# Minibinder variants against a bacterial cupin

Cupin target sequence: MQTSPFADNIVCRVLADDGTFPNNARLPLLLYPAAVILPDSDPARTFEDLFETNSWTNSWRNGIFGYHHYHSTAHEALGVCGGSARVQMGGPGGPEFDIRPADVIVIPAGVAHKNLESSGDFRVVGAYPAGQDWDMNFGKAGERPQADRNIADVACPEFDPVFGAAGPLARLWREIG

Starting binder sequence: DSDFLDEMDDKFPDSVKGKKVSKEKQKEFFEYFDKNIDRFYEDFKKSNPGSSSGKMTKEEYQKDFKDHFRQFFKNNQ

The predicted pose of the binder on its target:
């Protein structure tokens, strides 16, 4: 697997609690544009193998859900293996990003995300550090404050899903926290 | 913001929260969704005016929703 050793254009965004969605005020959302070289055949497998090598497992293949949602029990990595999408992060007032094949998004526990628009062939691989089980939350009454306690308790990943022991996650999540 | 998610949470509280749910309850969840698809699709379009998500056909919306909830249920088996 080939990665860019110089990811100078990484997006790094701390997304604060908006009153409905807790988001994560401590750990930034990370977007790695064109993080990997994807083969023509079976690009989803490339992400599955890469993530697994870095201990991000319990993986799946799908799109991104069209309602705002967050996982309070797990951090998440998404590798774009096909098509394109515009996604909103952090809830209805949050920033929007265009994502395309070879991009990786690292979503801290608590950060809401929603597919606003996608091509018909849009597909991601999702995975979780150490195979963390993930829950689903939609910003409804009764989720909090338990969701907030869950978010605070999610273990820091040992490895960046793309860059391993070194790389942006190690620098930006561990050194911040 | 979606009347659909509130309604599904009321009718199927364990399913919407991703808790372990029997195959019979999953079937009931999807049957209820299918029976109410016209109303839920209209509510989805109202919540997503001018976006590509709001431009999904009813059939695309129905498939996308079910694919995501099948994945949620599979994860919690």
């Amino acid at each position: 697997m080939q990665t860019s050793p110089f990811a100078d254009n990484i997006v790094c965004r701390v997304l604060a609690d908006d009153g409905t969605f807790p988001n994560n005020a401590r750990l930034p959302l990370l977007l790695y544009p064109a993080a990997v070289i994807l083969p023509d055949s079976d690009p989803a497998r490339t992400f599955e193998d890469l993530f697994e090598t870095n201990s991000w497992t319990n993986s799946w293949r799908n799109g991104i859900f069209g309602y705002h949602h967050y996982h309070s029990t797990a951090h998440e990595a998404l590798g774009v293996c096909g098509g394109s999408a515009r996604v909103q992060m952090g809830g209805p007032g949050g920033p929007e990003f265009d994502i395309r094949p070879a991009d990786v998004i690292v979503i801290p526990a608590g950060v809401a995300h929603k597919n606003l628009e996608s091509s018909g062939d849009f597909r991601v691989v999702g995975a979780y550090p150490a195979g963390q089980d993930w829950d689903m939350n939609f910003g409804k009454a009764g989720e909090r404050p338990q969701a907030d306690r869950n978010i605070a308790d999610v273990a820091c990943p040992e490895f960046d899903p793309v860059f391993g022991a070194a790389g942006p996650l190690a620098r930006l999540w561990r050194e911040i926290g | 913001d979606s009347d659909f998610l509130d309604e599904m949470d009321d009718k199927f509280p364990d399913s919407v929260k991703g808790k372990k749910v029997s195959k019979e309850k999953q079937k009931e969840f999807f049957e209820y969704f299918d029976k109410n698809i016209d109303r839920f699709y209209e509510d989805f379009k109202k919540s997503n005016p001018g976006s590509s998500s709001g431009k999904m056909t009813k059939e695309e919306y129905q498939k996308d929703f079910k694919d995501h909830f099948r994945q949620f249920f599979k994860n919690n088996q």

Nothing here has been assayed: all structures and effects on binding are a model's predictions.

## Contacts around target W134 and Y67

Step 1 is N75M, in binder helix 3. The change seems to do nothing to predicted binding. The asparagine hydrogen-bonds to target N58 and the backbone of target W134, and also rests against that tryptophan. Methionine trades the bonds for packing against target N58, W60 and W134, while binder Q71 loses touch with W134. Gains and losses may cancel, and the starting design remains the current lead.

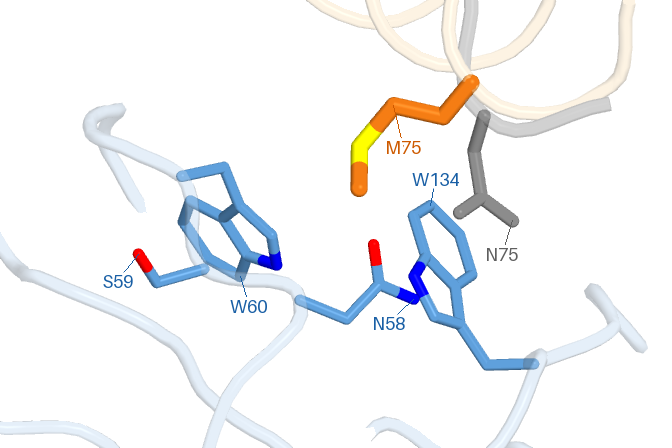
N75M beside target N58, W60 and W134, with the old side chain gray, the new one orange and target residues blue. Each close-up shows one of several predicted models, with close polar atoms joined by dashes; the text goes by what most predictions agree on, which may be fewer bonds.

Step 2 applies L5D in helix 1, and predicted binding is reduced. The leucine lies against target Y67 and F138, whereas the aspartate variant cannot be placed reliably. A short, charged side chain is probably a poor partner for these aromatic rings, so L5 stays.

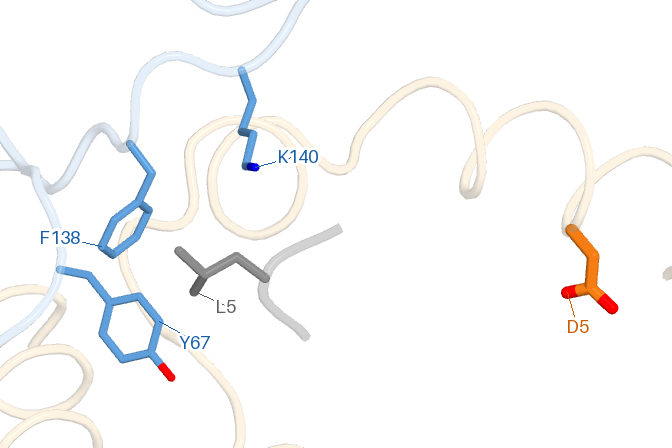
L5D laid onto the earlier pose, near target Y67, F138 and K140.

Step 3 tests variant F72M, in helix 3, against the target: no appreciable change in predicted affinity. Methionine covers target W134 and M136 as phenylalanine does, suggesting that a ring is not essential here. Binder K17 and S51 pick up hydrogen bonds to the backbone of target M136 and L116, respectively, without evident benefit. The mutation is not kept.

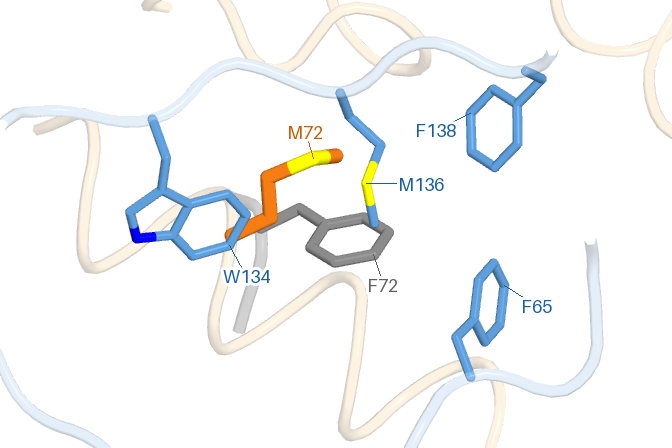
F72M among target F65, W134, M136 and F138.

Step 4 combines F44N in helix 2, S52R in the following loop and Q71F in helix 3. Carrying these, the binder is expected to attach far less firmly. In the current lead, F44 meets target Y67, S52 hydrogen-bonds to target E117, and Q71 touches target W60 and W134 while bonding to N62. The variant has no dependable pose, and the loss cannot be assigned to any single mutation. All are dropped.

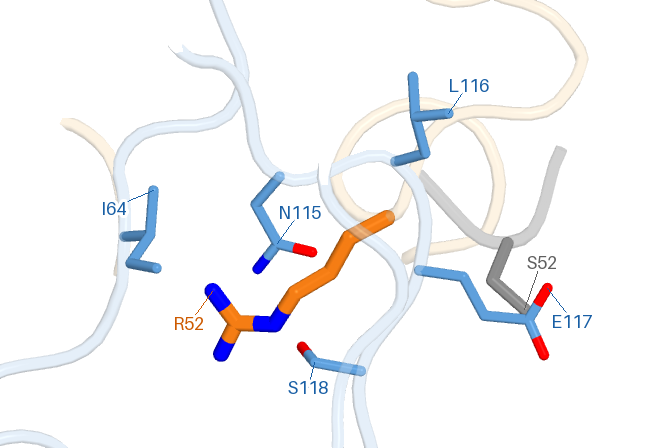
S52R laid onto the earlier pose, near target I64 and N115 through S118.

Step 5 pairs D6E in helix 1 with F44V. The change seems to hurt predicted binding badly. Binder D6 forms a salt bridge with target K140, and F44 contacts target Y67; where their replacements sit is uncertain. Glutamate preserves the charge while valine removes a broad ring, making F44V the likelier cause, though it is not tested alone. Neither is kept.

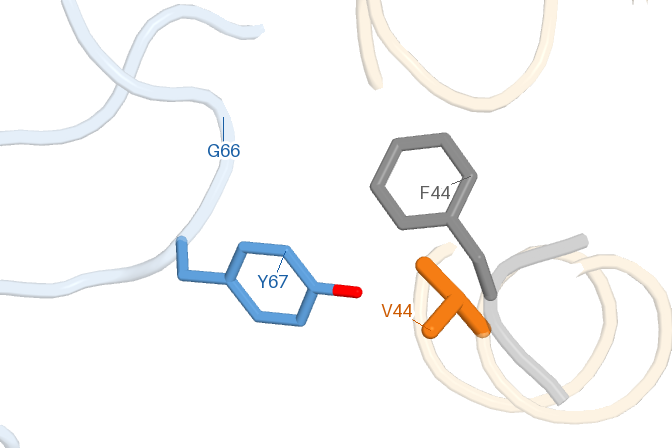
F44V laid onto the earlier pose, beside target G66 and Y67.

## The target loop from D133 to E143

Step 6 applies D9Q in helix 1, and predicted binding is enhanced. The aspartate has no lasting target contact, while glutamine rests against target K140, plausibly thanks to its longer reach. Elsewhere, binder S52 gains a hydrogen bond to the backbone of target S118 and binder N75 bonds more extensively with target N58, while binder Q71 loses target N62 and W134. The benefit may therefore be partly indirect. This variant becomes the current lead.

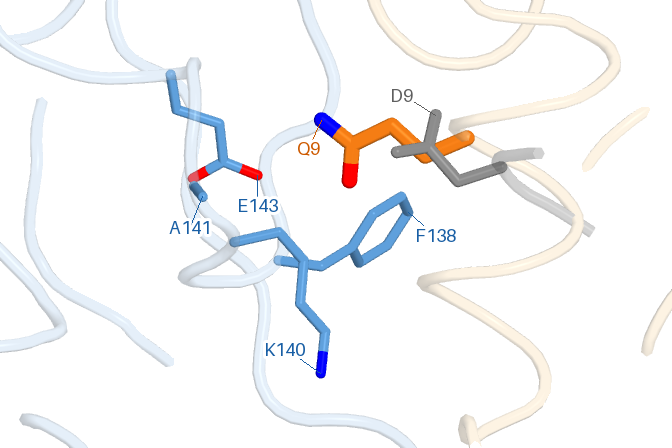
D9Q beside target F138, K140 and E143.

Step 7 tests the reversal Q9D together with N76F in helix 3: a loss in computed affinity. Binder position 9 lets go of target K140, and the bonds gained in step 6 disappear. Binder N76 touches target D133 and W134 and hydrogen-bonds to the W134 backbone; phenylalanine, lacking a polar group, keeps only the packing with W134. The reversal alone could account for the result, so the effect of N76F is unclear. Q9 and N76 stay.

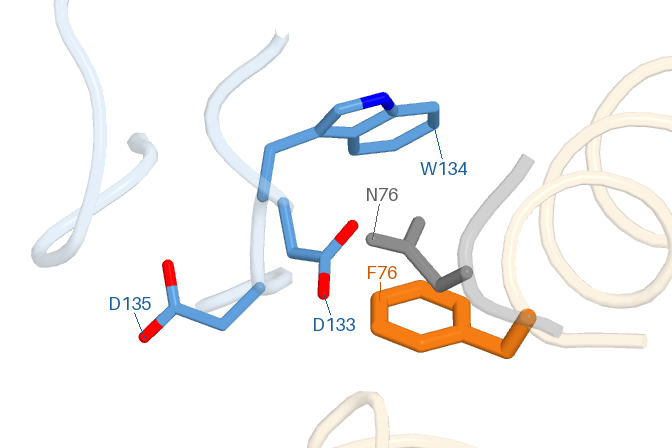
N76F beside target D133, W134 and D135.

Step 8 brings V16F, in the loop after helix 1, and F72N. Carrying both, the binder is predicted to attach more firmly. F16 retains valine's contact with target F138 and adds packing and a backbone-to-backbone hydrogen bond with target M136. N72 gives up target D135 and M136 but stays against W134 and hydrogen-bonds to it. The backbone of binder S47 also gains a bond to target K114. Binder F16 may be taking over coverage of target M136, but the credit cannot be divided. Both mutations enter the current lead.

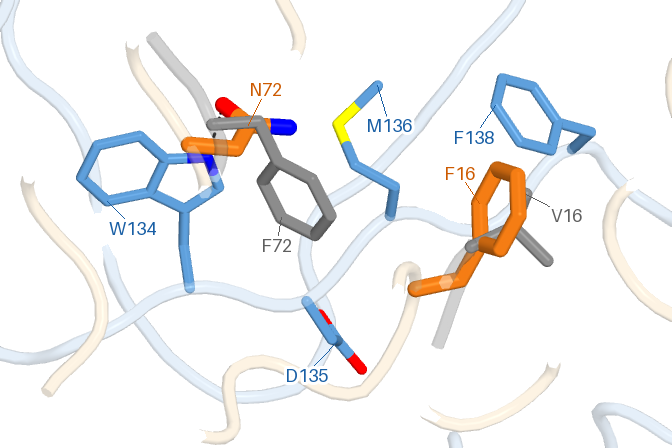
V16F and F72N around target W134, D135, M136 and F138.

Step 9 combines L5E, F44N and N76W, one in each helix. In the prediction, these changes seem to hurt severely. They replace binder L5 and F44, both nonpolar partners of target Y67, along with the amide that bonds to the backbone of target W134. No trustworthy pose emerges. Stripping hydrophobic cover from target Y67 would fit steps 2 and 4, although the tryptophan may contribute. The current lead is unchanged.

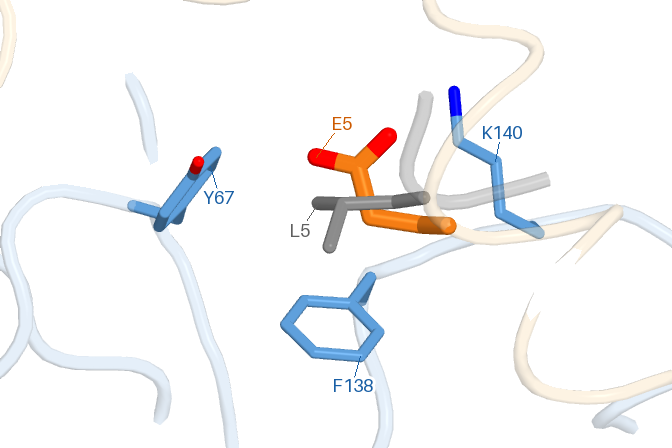
L5E near target Y67, F138 and K140.

## The target strand at L116 and the loops at Y67 and K140

Step 10 applies S53V, in the loop between helices 2 and 3, and modelled binding is enhanced. Serine offers a hydrogen bond to the backbone of target L116; valine instead lies along target N115, L116 and E117. Its branched, nonpolar side chain probably covers this strand better than a small hydroxyl group can. V53 is carried forward.

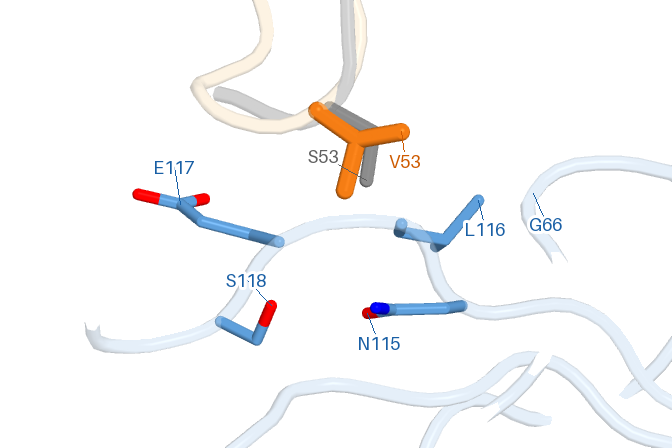
S53V beside target G66 and N115 through S118.

Step 11 tests the variant with D6Q, F44K and N76R: a large loss in predicted affinity. Binder Q6 only grazes target K140, K44 keeps target Y67 but loses G66, and R76 touches target W134 without the backbone hydrogen bond. Binder Q9 loses target K140 and E143, and the salt bridge from binder D10 to K140 breaks. New bonds to target M136, W134 and N62 do not compensate. A looser hold on target K140 may be part of the cause, and none of the mutations is kept.

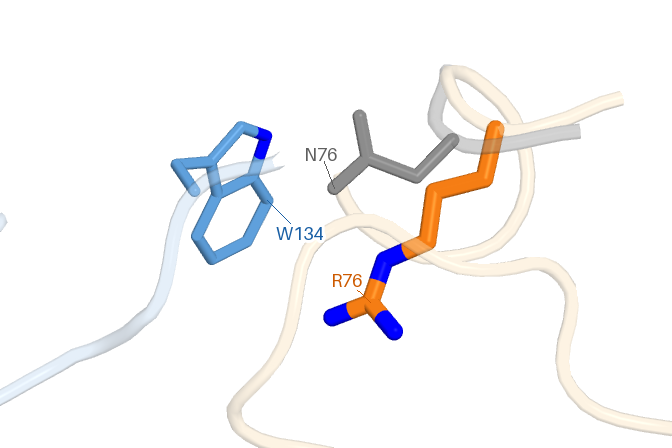
N76R beside target W134, with the old binder laid onto the new pose.

Step 12 pairs L5G with F16I. Carrying them, the binder is expected to hold far less firmly. Glycine has no side chain to reach target Y67, scarcely meets F138, and tends to destabilize helices. Isoleucine keeps target F138, but the backbone bond to M136 is gone. Binder Q9 and D10 lose target K140 while binder D3 and F4 pick up K140 and F138, respectively, suggesting that helix 1 shifts. L5 and F16 stay.

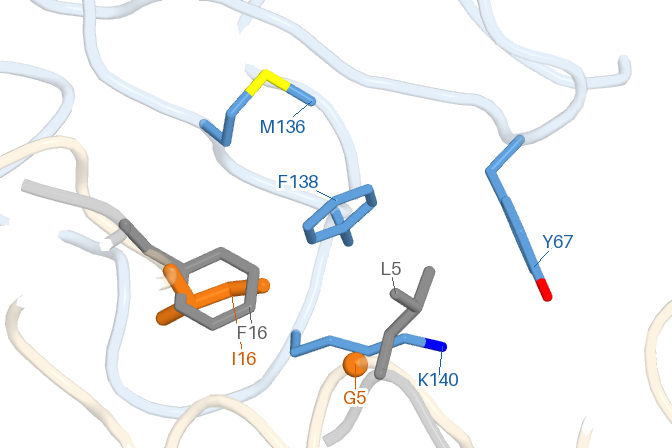
F16I and L5G among target Y67, M136, F138 and K140.

Step 13 is the loop mutation S52Y. The change seems to hurt modelled binding greatly. Tyrosine leans on target E117 but forfeits serine's hydrogen bond to the backbone of target S118. Nearby, binder S47 and S51 lose their bonds to target K114 and L116. The bulky ring probably keeps the loop from settling against the strand, and S52 is retained.

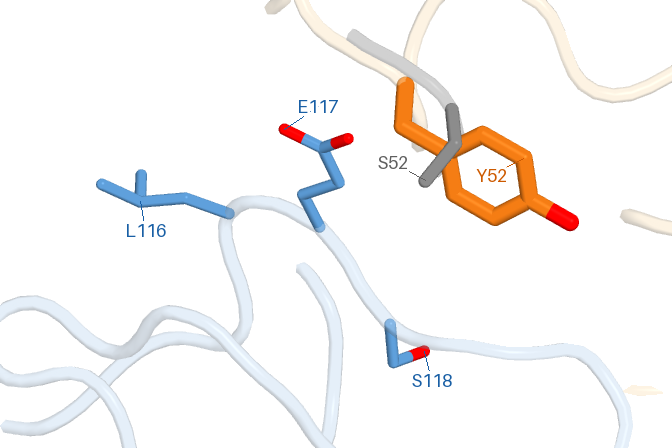
S52Y beside target L116, E117 and S118.

## The binder's N-terminus and helix 3

Step 14 applies D1L at the binder's N-terminus, and predicted binding is roughly maintained. Aspartate only brushes target F138, while leucine reaches target F21. The nonpolar pairing is chemically reasonable, but a contact at a mobile chain end may be worth little. The current lead keeps D1.

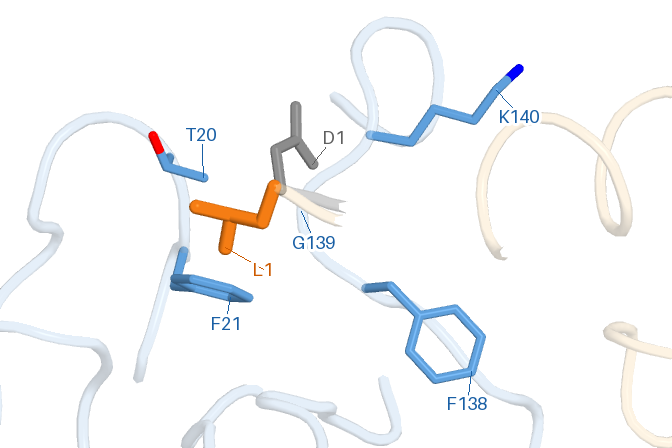
D1L near target T20, F21, F138 and K140.

Step 15 tests variant Y61W, in helix 3: a large loss in computed affinity. The tyrosine both packs against target Y67 and hydrogen-bonds to it, whereas tryptophan hardly makes contact. Binder Q9 also loses target K140 and E143, and binder D10 loses its salt bridge. A larger ring without the hydroxyl apparently fits poorly enough to disturb helix 1 as well. Y61 stays.

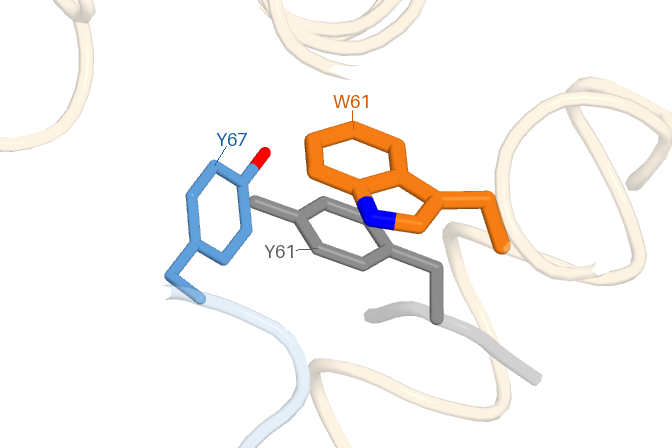
Y61W beside target Y67.

Step 16 combines D1L, N72F and N76H. Carrying these, the binder is predicted to attach more firmly. L1 now contacts target F21, H68 and P92. F72 gives up the hydrogen bond to target W134 but spreads across W134, D135 and M136. H76 preserves the bond to the backbone of target W134 and adds contact with D133. D1L is neutral alone, which points toward the helix 3 mutations or the combination without isolating a cause. All three are carried forward.

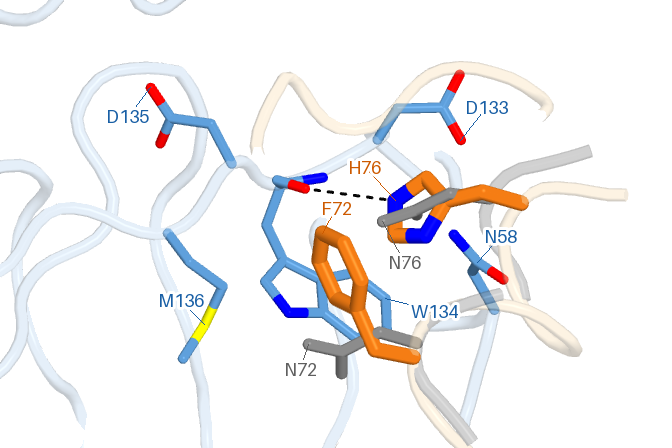
N72F and N76H among target N58 and D133 through M136.

## The whole interface

The step 16 variant is the best of the series, with a confidently modelled interface and far better predicted binding than the start. It carries D1L, D9Q, V16F, S53V and N76H.

Final binder sequence: LSDFLDEMQDKFPDSFKGKKVSKEKQKEFFEYFDKNIDRFYEDFKKSNPGSSVGKMTKEEYQKDFKDHFRQFFKNHQ

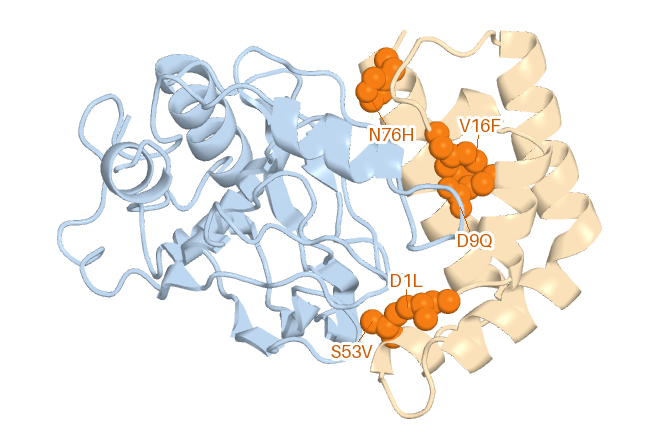
The final complex, with the target pale blue, the binder pale orange and side chains that differ from the start as orange spheres.

The predictions favor hydrophobic cover for the target's exposed rings. Binder L5, F44 and Y61 gather around target Y67, with Y61 adding a hydrogen bond, while binder L5 and F16 meet target F138. The evidence for L5 and Y61 comes from single mutations; that for F44 and F16 comes only from combinations. Binder F65, H68 and F69 cover target F65 but are never varied.

Near target W134, the favored design has phenylalanine at binder position 72, though methionine does about as well and asparagine appears in an improved variant. Position 75 accepts asparagine or methionine. Position 76 seems suited to a side chain that can hydrogen-bond to the target backbone, such as histidine or asparagine.

At target K140, the predictions prefer glutamine to aspartate at binder position 9, flanked by acidic D6 and D10. Along the target strand from K114 to S118, they favor a small serine at binder position 52 next to a nonpolar valine at 53.

They argue against acidic residues or glycine at binder position 5, small or polar replacements for F44, bulky side chains at 52, and tryptophan at 61. An added contact is not enough in itself, since several variants gain one with no improvement in predicted binding.